User: How does an antibody grip a site where hydrophobic side chains lie among acidic groups and an arginine? The target is a DUF2188 domain-containing protein from Methylobacteriaceae.

Target: MKFTISANTPDGPVAFQTGSPEAALDRARILADEEAQEVRVTDMHGRVYETDAFDGCFVRSQASSRLDPEPSS

Starting Fv: VH: EVQLVQSGAEVKKPGSSVKVSCKASGYFFDFFYYSWVRQAPGQGLEWMGEISGIYLSAYYAQKFQGRVTITADESTSTAYMELSSLRSEDTAVYYCARAGLTSRLFPYWGQGTLVTVSS VL: NFMLTQPHSVSESPGKTVTISCTRSSGSIDSKSLQWYQQRPGSAPTTVIYRGSKRPSGVPDRFSGSIDSSSNSASLTISGLKTEDEADYYCQSYDSSLRVAVFGGGTKLTVL

Predicted complex (target, then binder):
Amino acid sequence: MKFTISANTPDGPVAFQTGSPEAALDRARILADEEAQEVRVTDMHGRVYETDAFDGCFVRSQASSRLDPEPSS
Amino acid sequence: EVQLVQSGAEVKKPGSSVKVSCKASGYFFDFFYYSWVRQAPGQGLEWMGEISGIYLSAYYAQKFQGRVTITADESTSTAYMELSSLRSEDTAVYYCARAGLTSRLFPYWGQGTLVTVSS
Amino acid sequence: NFMLTQPHSVSESPGKTVTISCTRSSGSIDSKSLQWYQQRPGSAPTTVIYRGSKRPSGVPDRFSGSIDSSSNSASLTISGLKTEDEADYYCQSYDSSLRVAVFGGGTKLTVL
């Protein structure tokens, strides 16, 4: 799996890539806690998740079943 | 746990240079900014500059432009500050500090490195 | 670039309230990048207020911060003063357009 974590900061847009859903959530949570704008996780199929939806789809559910991504609201 | 561990105290002669290291542990090095802040005896905090962990680009306070060089080594998670052409007024404690990407809040500071410039 | 101006010293009695000001010389003060640090002798600074008014975990609620846009200033208010509050206090801000962080000159708080 491959995830892109992105946000807007006062110094411009930033993006990071990771193969770990847990690392993706950690980065997204830190950006959100710092009040970065438009914090998103994008999967390798181009589906976009807000942080809480990503946690629900990929991190809390990963041990028991195949994940289906939830659309952004 | 986040820690910033700095190199030990140094005694330098006027006209020489000093290079202080700051090894970061904990989260990903490329996710933060690393600043250098100094404090002369009995004086206030003075921001010297920063380096982006993402781009390894450095930005300096105008006062130090031309004398300070800030670098980083991602492979060792270490930031460096080198101050050249040392004078007695450069005697200070030099701190490294880590900031996130938005506000330049510094929640984590190194222990400080005393640099004494004397003949 | 810009300066942050603080009073050199303030003093007050235990149990009373003190306010430390921080005035920005040029450009508008930005609450999203305005911090307050406490520093005791021999130690690195620690955060008591961030983003203008927020407290980190472990900082007592008698510490509060505010922004006054009309005077282009921030304030740190410490109520119910304790002798342990005796320290140096620094405001700090970052300006992304100038790419600089600035500390105020520092304020020595004495608790009489």
């Amino acid at each position: 799996m491959k995830f892109t974590i992105s946000a807007n900061t006062p110094d411009g847009p930033v993006a990071f890539q990771t193969g770990s859903p847990e690392a993706a959530l950690d980065r997204a949570r830190i950006l959100a806690d710092e009040e970065a704008q438009e914090v998103r996780v994008t999967d390798m199929h181009g589906r976009v998740y807000e942080t809480d939806a990503f946690d629900g789809c990929f991190v809390r559910s990963q041990a028991s079943s195949r994940l289906d991504p939830e659309p952004s609201s | 746990e986040v820690q910033l561990v700095q190199s030990g105290a140094e005694v330098k002669k006027p006209g020489s240079s000093v290079k202080v290291s700051c090894k970061a542990s904990g989260y990903f090095f490329d996710f933060f900014y690393y600043s250098w802040v100094r404090q002369a005896p009995g004086q206030g905090l003075e921001w010297m500059g920063e380096i982006s962990g993402i781009y390894l680009s450095a930005y300096y306070a105008q006062k130090f432009q031309g004398r300070v060089t800030i670098t980083a080594d991602e492979s060792t998670s270490t930031a460096y500050m080198e101050l050249s052409s040392l004078r007695s007024e450069d005697t200070a404690v030099y701190y490294c500090a880590r900031a996130g990407l938005t506000s330049r809040l510094f929640p984590y500071w190194g222990q400080g490195t005393l640099v004494t410039v004397s003949s | 670039n810009f300066m942050l101006t603080q009073p050199h010293s303030v003093s007050e009695s235990p149990g009373k309230t003190v306010t430390i000001s921080c005035t920005r010389s040029s450009g508008s003060i930005d609450s999203k990048s305005l911090q307050w640090y406490q520093q005791r002798p021999g130690s690195a600074p620690t955060t008591v207020i961030y983003r203008g008014s927020k407290r980190p975990s472990g900082v007592p609620d008698r510490f509060s911060g505010s922004i006054d846009s009309s005077s282009n200033s921030a304030s740190l208010t410490i109520s119910g003063l304790k002798t342990e509050d005796e320290a140096d206090y620094y405001c700090q801000s970052y300006d992304s357009s100038l790419r600089v962080a600035v500390f105020g000159g520092g304020t020595k708080l004495t608790v009489l």

Expert: It has to cover the nonpolar surface while giving nearby charges a partner or access to water. Every structure and binding outcome here is a prediction from modelling, not a measurement. Binder residues are marked heavy or light, and the rest are the target's, all numbered sequentially along each chain. Each mutant is made from and compared with the template, the best design so far.

User: Heavy Asp30 forms a salt bridge with Arg27. Estimate whether tryptophan in its place improves, impairs, or maintains binding.

Expert: It likely impairs binding. No reliable pose emerges, but trading a charge pair for a bulky ring is a plausible cost.

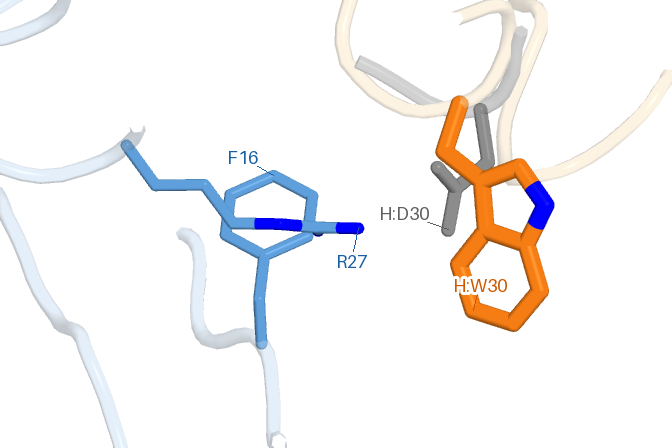
Tryptophan (orange) in place of heavy Asp30 (gray), overlaid on the template's pose, with target Phe16 and Arg27 (blue). Here and below, any dashes link polar atoms that lie close in one sampled model; some don't hold up in repeat predictions, and the text doesn't count them.

User: Heavy Phe28 rests against Ala23 and Arg27, and light Ser96 against Pro10. Could proline and aspartate in their respective places boost affinity?

Expert: No, they likely reduce it, and the pose is uncertain. Proline may distort the loop, or aspartate may repel Asp11.

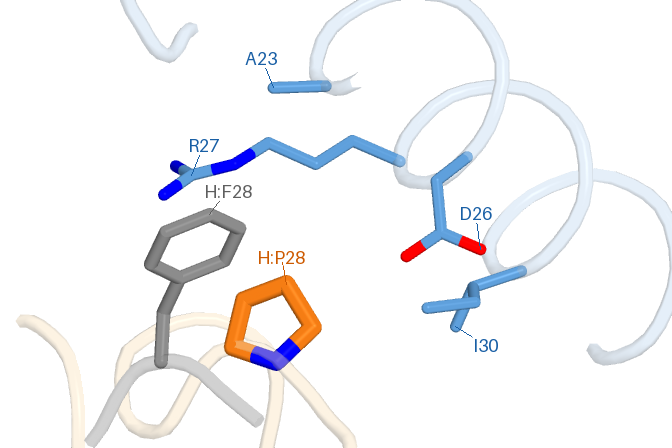
Proline in place of heavy Phe28, with Ala23 and Arg27.

User: Heavy Ile54 touches Phe16. Heavy Thr102 meets Pro10, Glu34 and Ala36, hydrogen-bonding to Glu34's backbone. Is a mutant with tyrosine and valine in their respective places a stronger binder?

Expert: Yes, it is predicted to be far stronger and becomes the template. Heavy Tyr54 covers Val14 and Phe16 and bonds to Ala15's backbone, while heavy Val102 keeps threonine's neighbours and a backbone bond to Glu34. Broader strand coverage, a better nonpolar fit, or both may contribute.

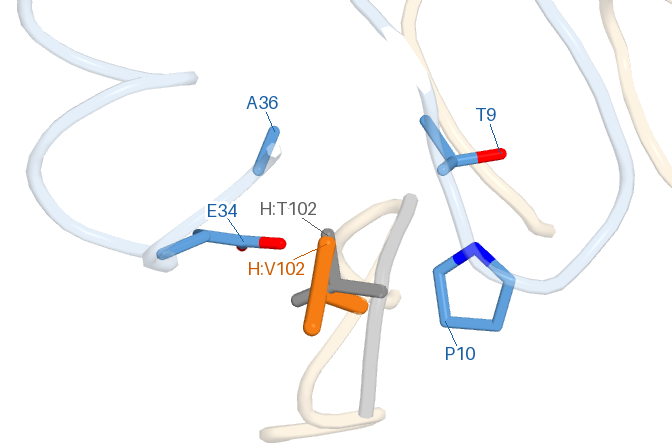
Valine in place of heavy Thr102, with Pro10, Glu34 and Ala36.

User: Heavy Gly100 grazes Glu34, heavy Leu101 contacts Val14 and Phe16 with a backbone bond to Glu34, and light Arg99 pairs with Asp11. Which direction does binding move with histidine, tyrosine and histidine in their respective places?

Expert: Upward in the prediction, so all three carry forward. Heavy His100 lies against Ile30 and hydrogen-bonds to Glu34, perhaps filling vacant space. Heavy Tyr101 covers Val14 and Phe16, and light His99 hardly reaches Asp11. Heavy Asp30 also loses its salt bridge.

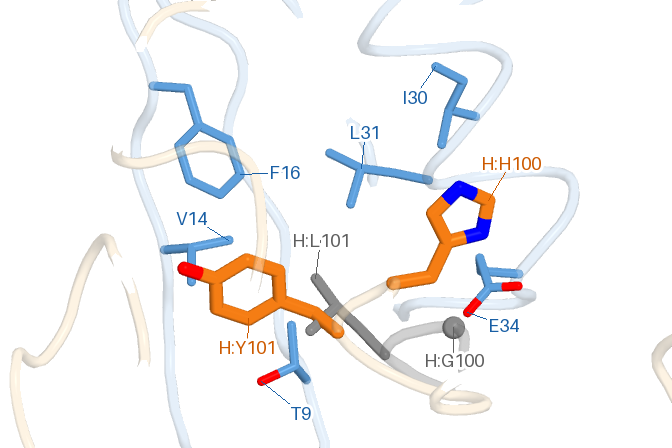
Histidine and tyrosine in place of heavy Gly100 and Leu101, with Val14, Phe16, Ile30 and Glu34.

User: Heavy Phe31 nestles among Phe16, Arg27, Ile30 and Leu31, heavy His100 meets Ile30 and Glu34, and light Ser96 brushes Pro10. Estimate the effect of leucine, asparagine and arginine in their respective places.

Expert: They likely impair binding greatly. Leucine keeps the same neighbours, asparagine holds Glu34 but loses Ile30, and arginine pairs with Asp11. That new salt bridge may not repay the loss of two rings against the helix.

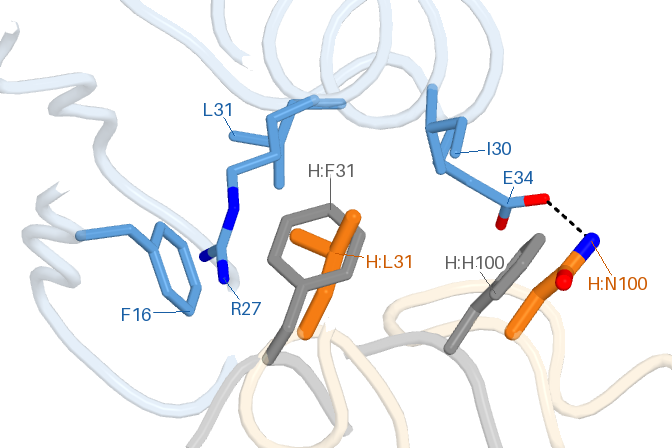
Leucine and asparagine in place of heavy Phe31 and His100, with Phe16, Ile30 and Glu34.

User: Asp11 takes a hydrogen bond from heavy Tyr33 and a salt bridge from heavy Arg104. Could isoleucine in place of the tyrosine and glutamate in place of the arginine boost affinity?

Expert: No, they likely reduce it sharply. With no dependable pose, the inference is that Asp11 loses two partners and faces a like charge.

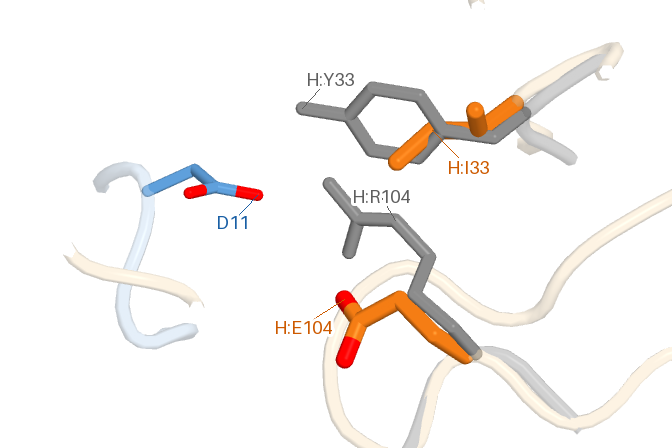
Isoleucine and glutamate in place of heavy Tyr33 and Arg104, overlaid on the template's pose, with Asp11.

User: Heavy Tyr55 contacts Thr9 and Asp11 through Val14, heavy Val102 meets Pro10, Glu34 and Ala36, and light Lys54 pairs with Asp33. Is binding stronger with asparagine, threonine and arginine in their respective places?

Expert: No, it is computed to be far weaker, without a settled pose. Asparagine may be too small to cover the loop, though the three effects cannot be separated.

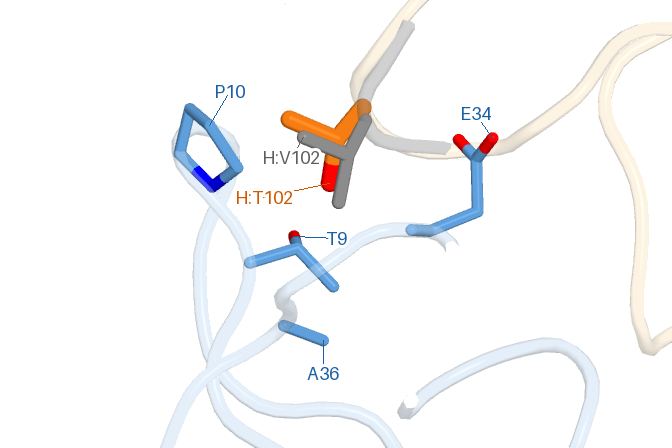
Threonine in place of heavy Val102, overlaid on the template's pose, with Pro10, Glu34 and Ala36.

User: Heavy Tyr27 contacts Asp26, Arg27 and Ile30, heavy Phe28 touches Gln17, and heavy Tyr54 spans Val14 to Phe16. Which way does binding move with valine, aspartate and arginine in their respective places?

Expert: Steeply downward, as modelled. Valine makes no lasting contact, aspartate pairs with Arg27, and arginine keeps Phe16 and the Ala15 bond but loses Val14. Lost aromatic packing probably outweighs the added charge pair.

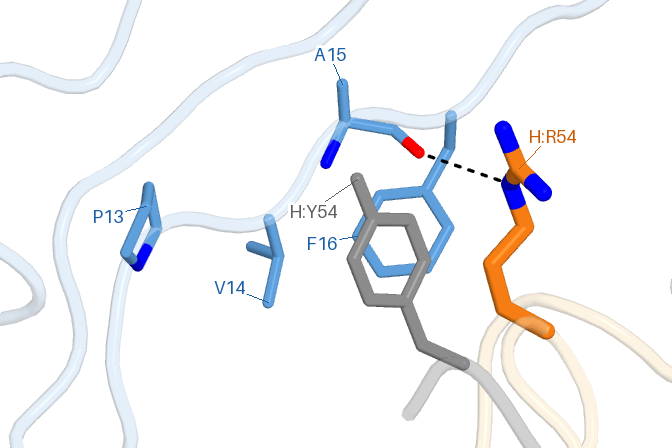
Arginine in place of heavy Tyr54, with Val14, Ala15 and Phe16.

User: Heavy Phe31 sits between Phe16 and the helix, heavy Tyr55 lines the Gly12 loop, and heavy Tyr101 covers Val14 and Phe16. Estimate the effect of leucine, lysine and phenylalanine in their respective places.

Expert: They likely impair binding severely. Leucine keeps its neighbours, phenylalanine shifts from Phe16 toward Thr9, and lysine finds no stable partner. Heavy Tyr27 also leaves the helix, so the cost may be spread across the interface.

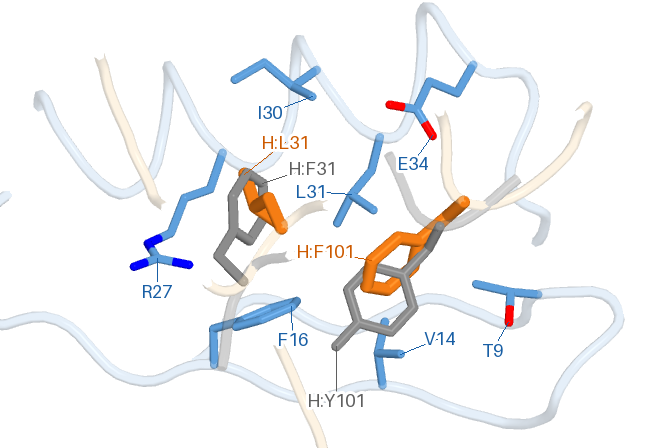
Leucine and phenylalanine in place of heavy Phe31 and Tyr101, with Thr9, Val14, Phe16 and Ile30.

User: Could leucine alone in place of heavy Tyr101, over Val14 and Phe16, boost affinity?

Expert: No, it likely reduces it. Leucine reaches only Phe16 here, suggesting that tyrosine's broader ring spans the two strand residues better.

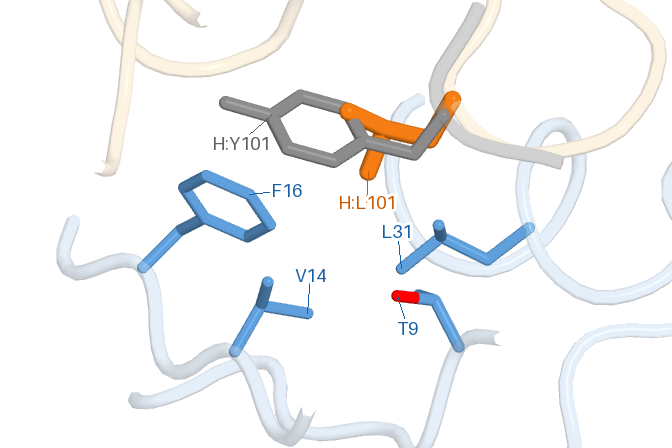
Leucine in place of heavy Tyr101, with Val14 and Phe16.

User: Heavy Asp30 now touches Phe16, light Tyr50 in the framework hydrogen-bonds to Asp33, and light Tyr94 skims Asp11. Is binding stronger with glycine, arginine and tryptophan in their respective places?

Expert: No, it is expected to be much weaker. No trustworthy pose is available, so contacts cannot explain the drop.

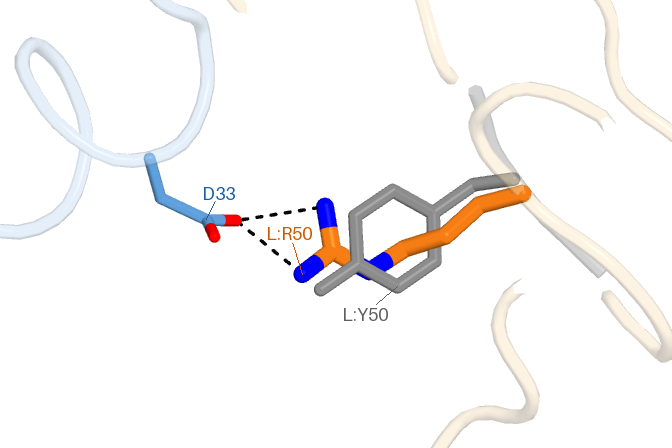
Arginine in place of light Tyr50, with Asp33.

User: Which direction does binding move with leucine in place of heavy Phe31, between Phe16 and the helix, and lysine in place of heavy Tyr55, along the Gly12 loop?

Expert: Far downward in the prediction, with the pose unresolved. This pair is costly even with heavy Tyr101 intact, so at least one of the two rings probably matters.

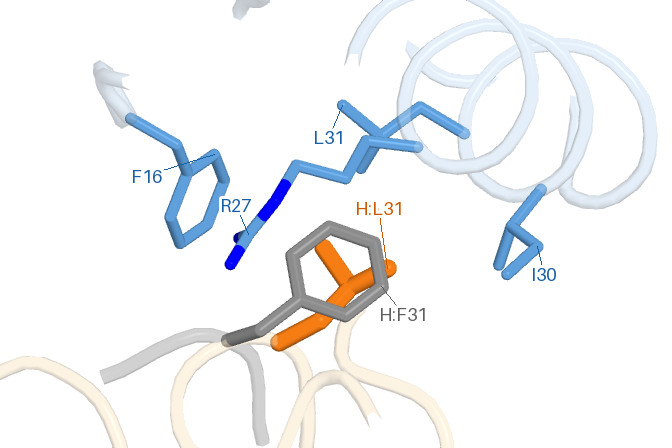
Leucine in place of heavy Phe31, with Phe16, Arg27, Ile30 and Leu31.

User: Light His99 only grazes Asp11. Estimate whether arginine in its place improves, impairs, or maintains binding.

Expert: It likely impairs binding. The salt bridge to Asp11 returns, while heavy Tyr27 loses contact with Ile30. These changes do not clearly account for the result.

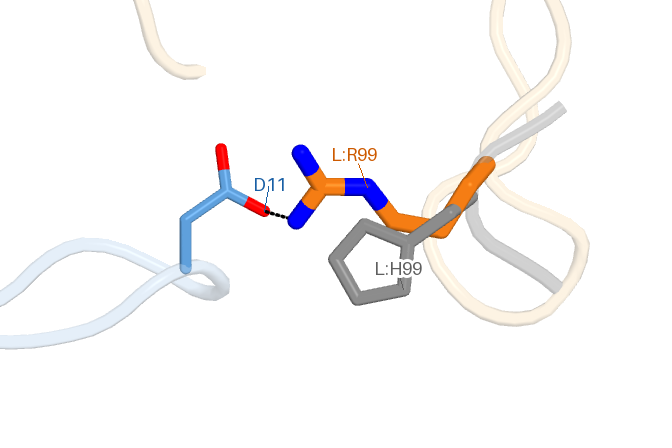
Arginine in place of light His99, with Asp11.

User: Heavy Tyr54 spans Val14 to Phe16, and heavy Ser103 bonds to Glu34 through both backbone and side chain. Could isoleucine and glycine in their respective places boost affinity?

Expert: No, they likely reduce it greatly, leaving no convincing pose. Both mutations remove a hydroxyl, which may cost hydrogen bonds to strand and helix alike.

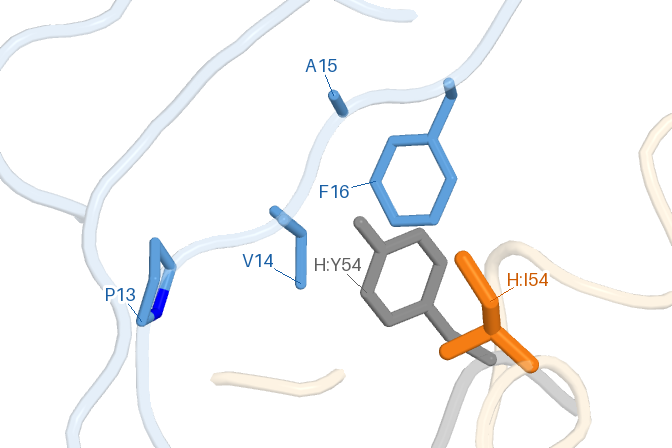
Isoleucine in place of heavy Tyr54, overlaid on the template's pose, with Val14, Ala15 and Phe16.

User: Heavy Val102 sits among Pro10, Glu34 and Ala36. Is the mutant with histidine in its place a stronger binder than the template?

Expert: No, it is predicted to be far weaker. Its placement is uncertain, but a niche that accepts valine or threonine may be too tight for a ring.

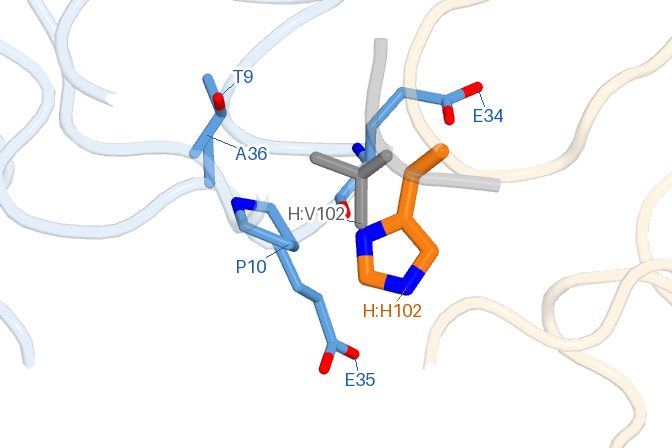
Histidine in place of heavy Val102, with Pro10, Glu34 and Ala36.

User: Heavy Tyr54 and heavy Tyr101 both cover Val14 and Phe16, while light Tyr94 brushes Asp11. Which way does binding move with phenylalanine, arginine and arginine in their respective places?

Expert: Sharply downward, as computed, with no clear pose. A charge on the hydrophobic strand is one possible cause, and the hydroxyl lost from heavy Tyr54 is another.

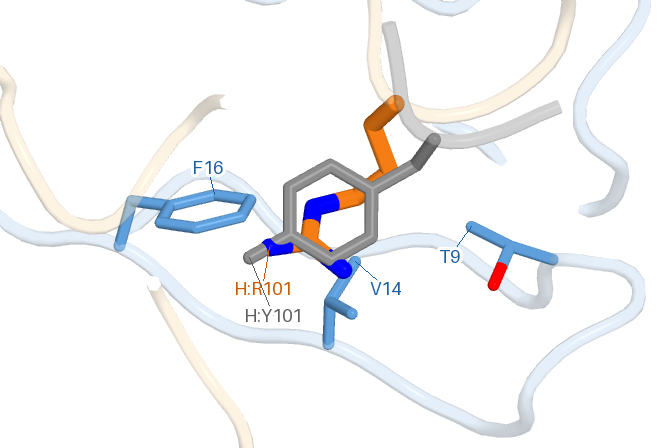
Arginine in place of heavy Tyr101, with Thr9, Val14 and Phe16.

User: Heavy Phe28 leans on Gln17. Estimate the effect of glutamate in its place.

Expert: It likely improves binding, and this mutant becomes the template. Glutamate hydrogen-bonds to Thr18 and forms a salt bridge with Arg27, which seems to suit this polar spot. Aspartate here also pairs with Arg27, but its two accompanying mutations may mask any benefit.

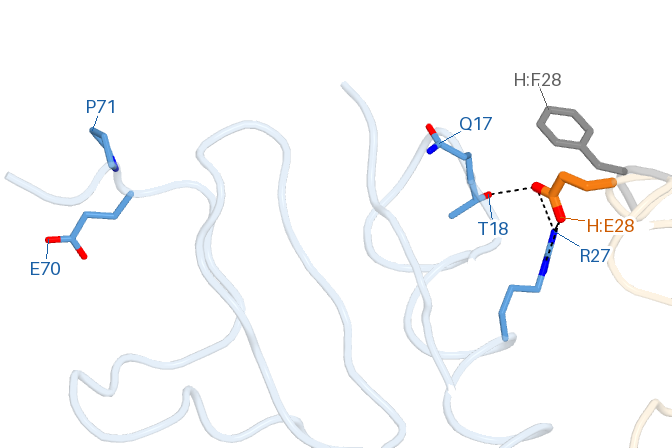
Glutamate in place of heavy Phe28, with Gln17, Thr18 and Arg27.

User: Heavy Tyr33 bonds to Asp11, heavy Tyr101 covers Val14 and Phe16, and heavy Ser103 bonds to Glu34. Could aspartate, alanine and aspartate in their respective places boost affinity?

Expert: No, they likely reduce it severely, and no reliable pose results. The aspartates probably face acidic residues, while alanine would leave the strand less covered.

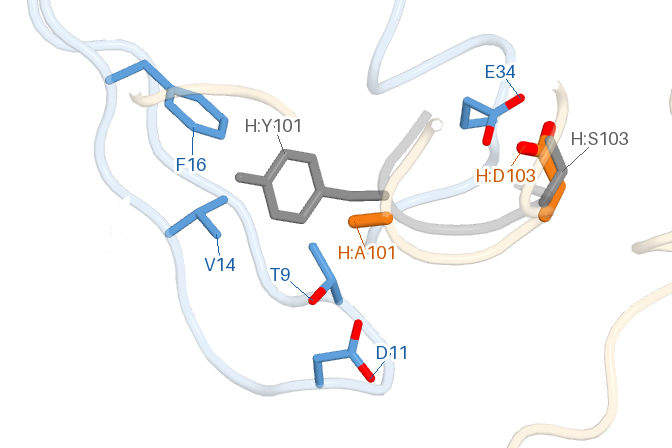
Alanine and aspartate in place of heavy Tyr101 and Ser103, overlaid on the template's pose, with Val14, Phe16 and Glu34.

User: Which design is best overall, and what does this target want?

Expert: The best carries heavy Glu28, Tyr54, His100, Tyr101 and Val102 with light His99, and is predicted to bind far better than the start.

Its sequence: VH: EVQLVQSGAEVKKPGSSVKVSCKASGYEFDFFYYSWVRQAPGQGLEWMGEISGYYLSAYYAQKFQGRVTITADESTSTAYMELSSLRSEDTAVYYCARAHYVSRLFPYWGQGTLVTVSS VL: NFMLTQPHSVSESPGKTVTISCTRSSGSIDSKSLQWYQQRPGSAPTTVIYRGSKRPSGVPDRFSGSIDSSSNSASLTISGLKTEDEADYYCQSYDSSLHVAVFGGGTKLTVL

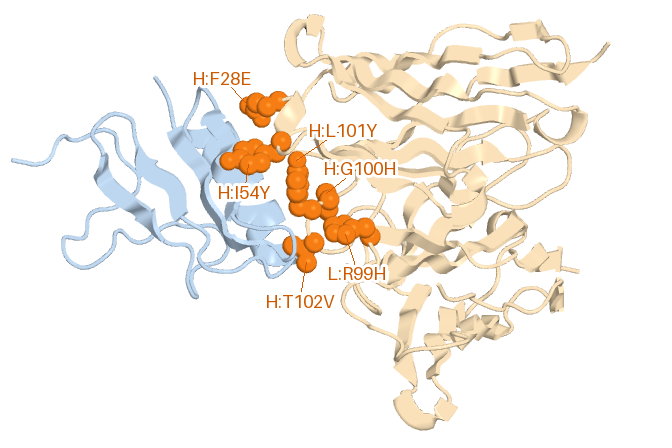
The final complex, with the target pale blue, the binder pale orange and side chains that differ from the start as orange spheres.

The predictions favor aromatic cover on the nonpolar surface: heavy Tyr54 and Tyr101 over Val14 and Phe16, heavy Tyr55 along the loop, and heavy Tyr27, Phe31 and His100 against the helix. A compact side chain, heavy Val102, suits the niche by Pro10.

Around that core they favor matched polar partners: heavy Glu28 for Arg27, heavy Tyr33 and Arg104 for Asp11, heavy Ser103 for Glu34, and light Lys32, Tyr50, Arg51 and Lys54 for Asp33 and Glu35. Single mutations support heavy Glu28, Asp30, Tyr101 and Val102 and light His99, while the rest depend on grouped mutations or modelled contacts alone.

They disfavor bulky replacements for heavy Asp30 or Val102, acids facing Asp11 or Glu34, and giving up the core's aromatic packing, even when a salt bridge is gained.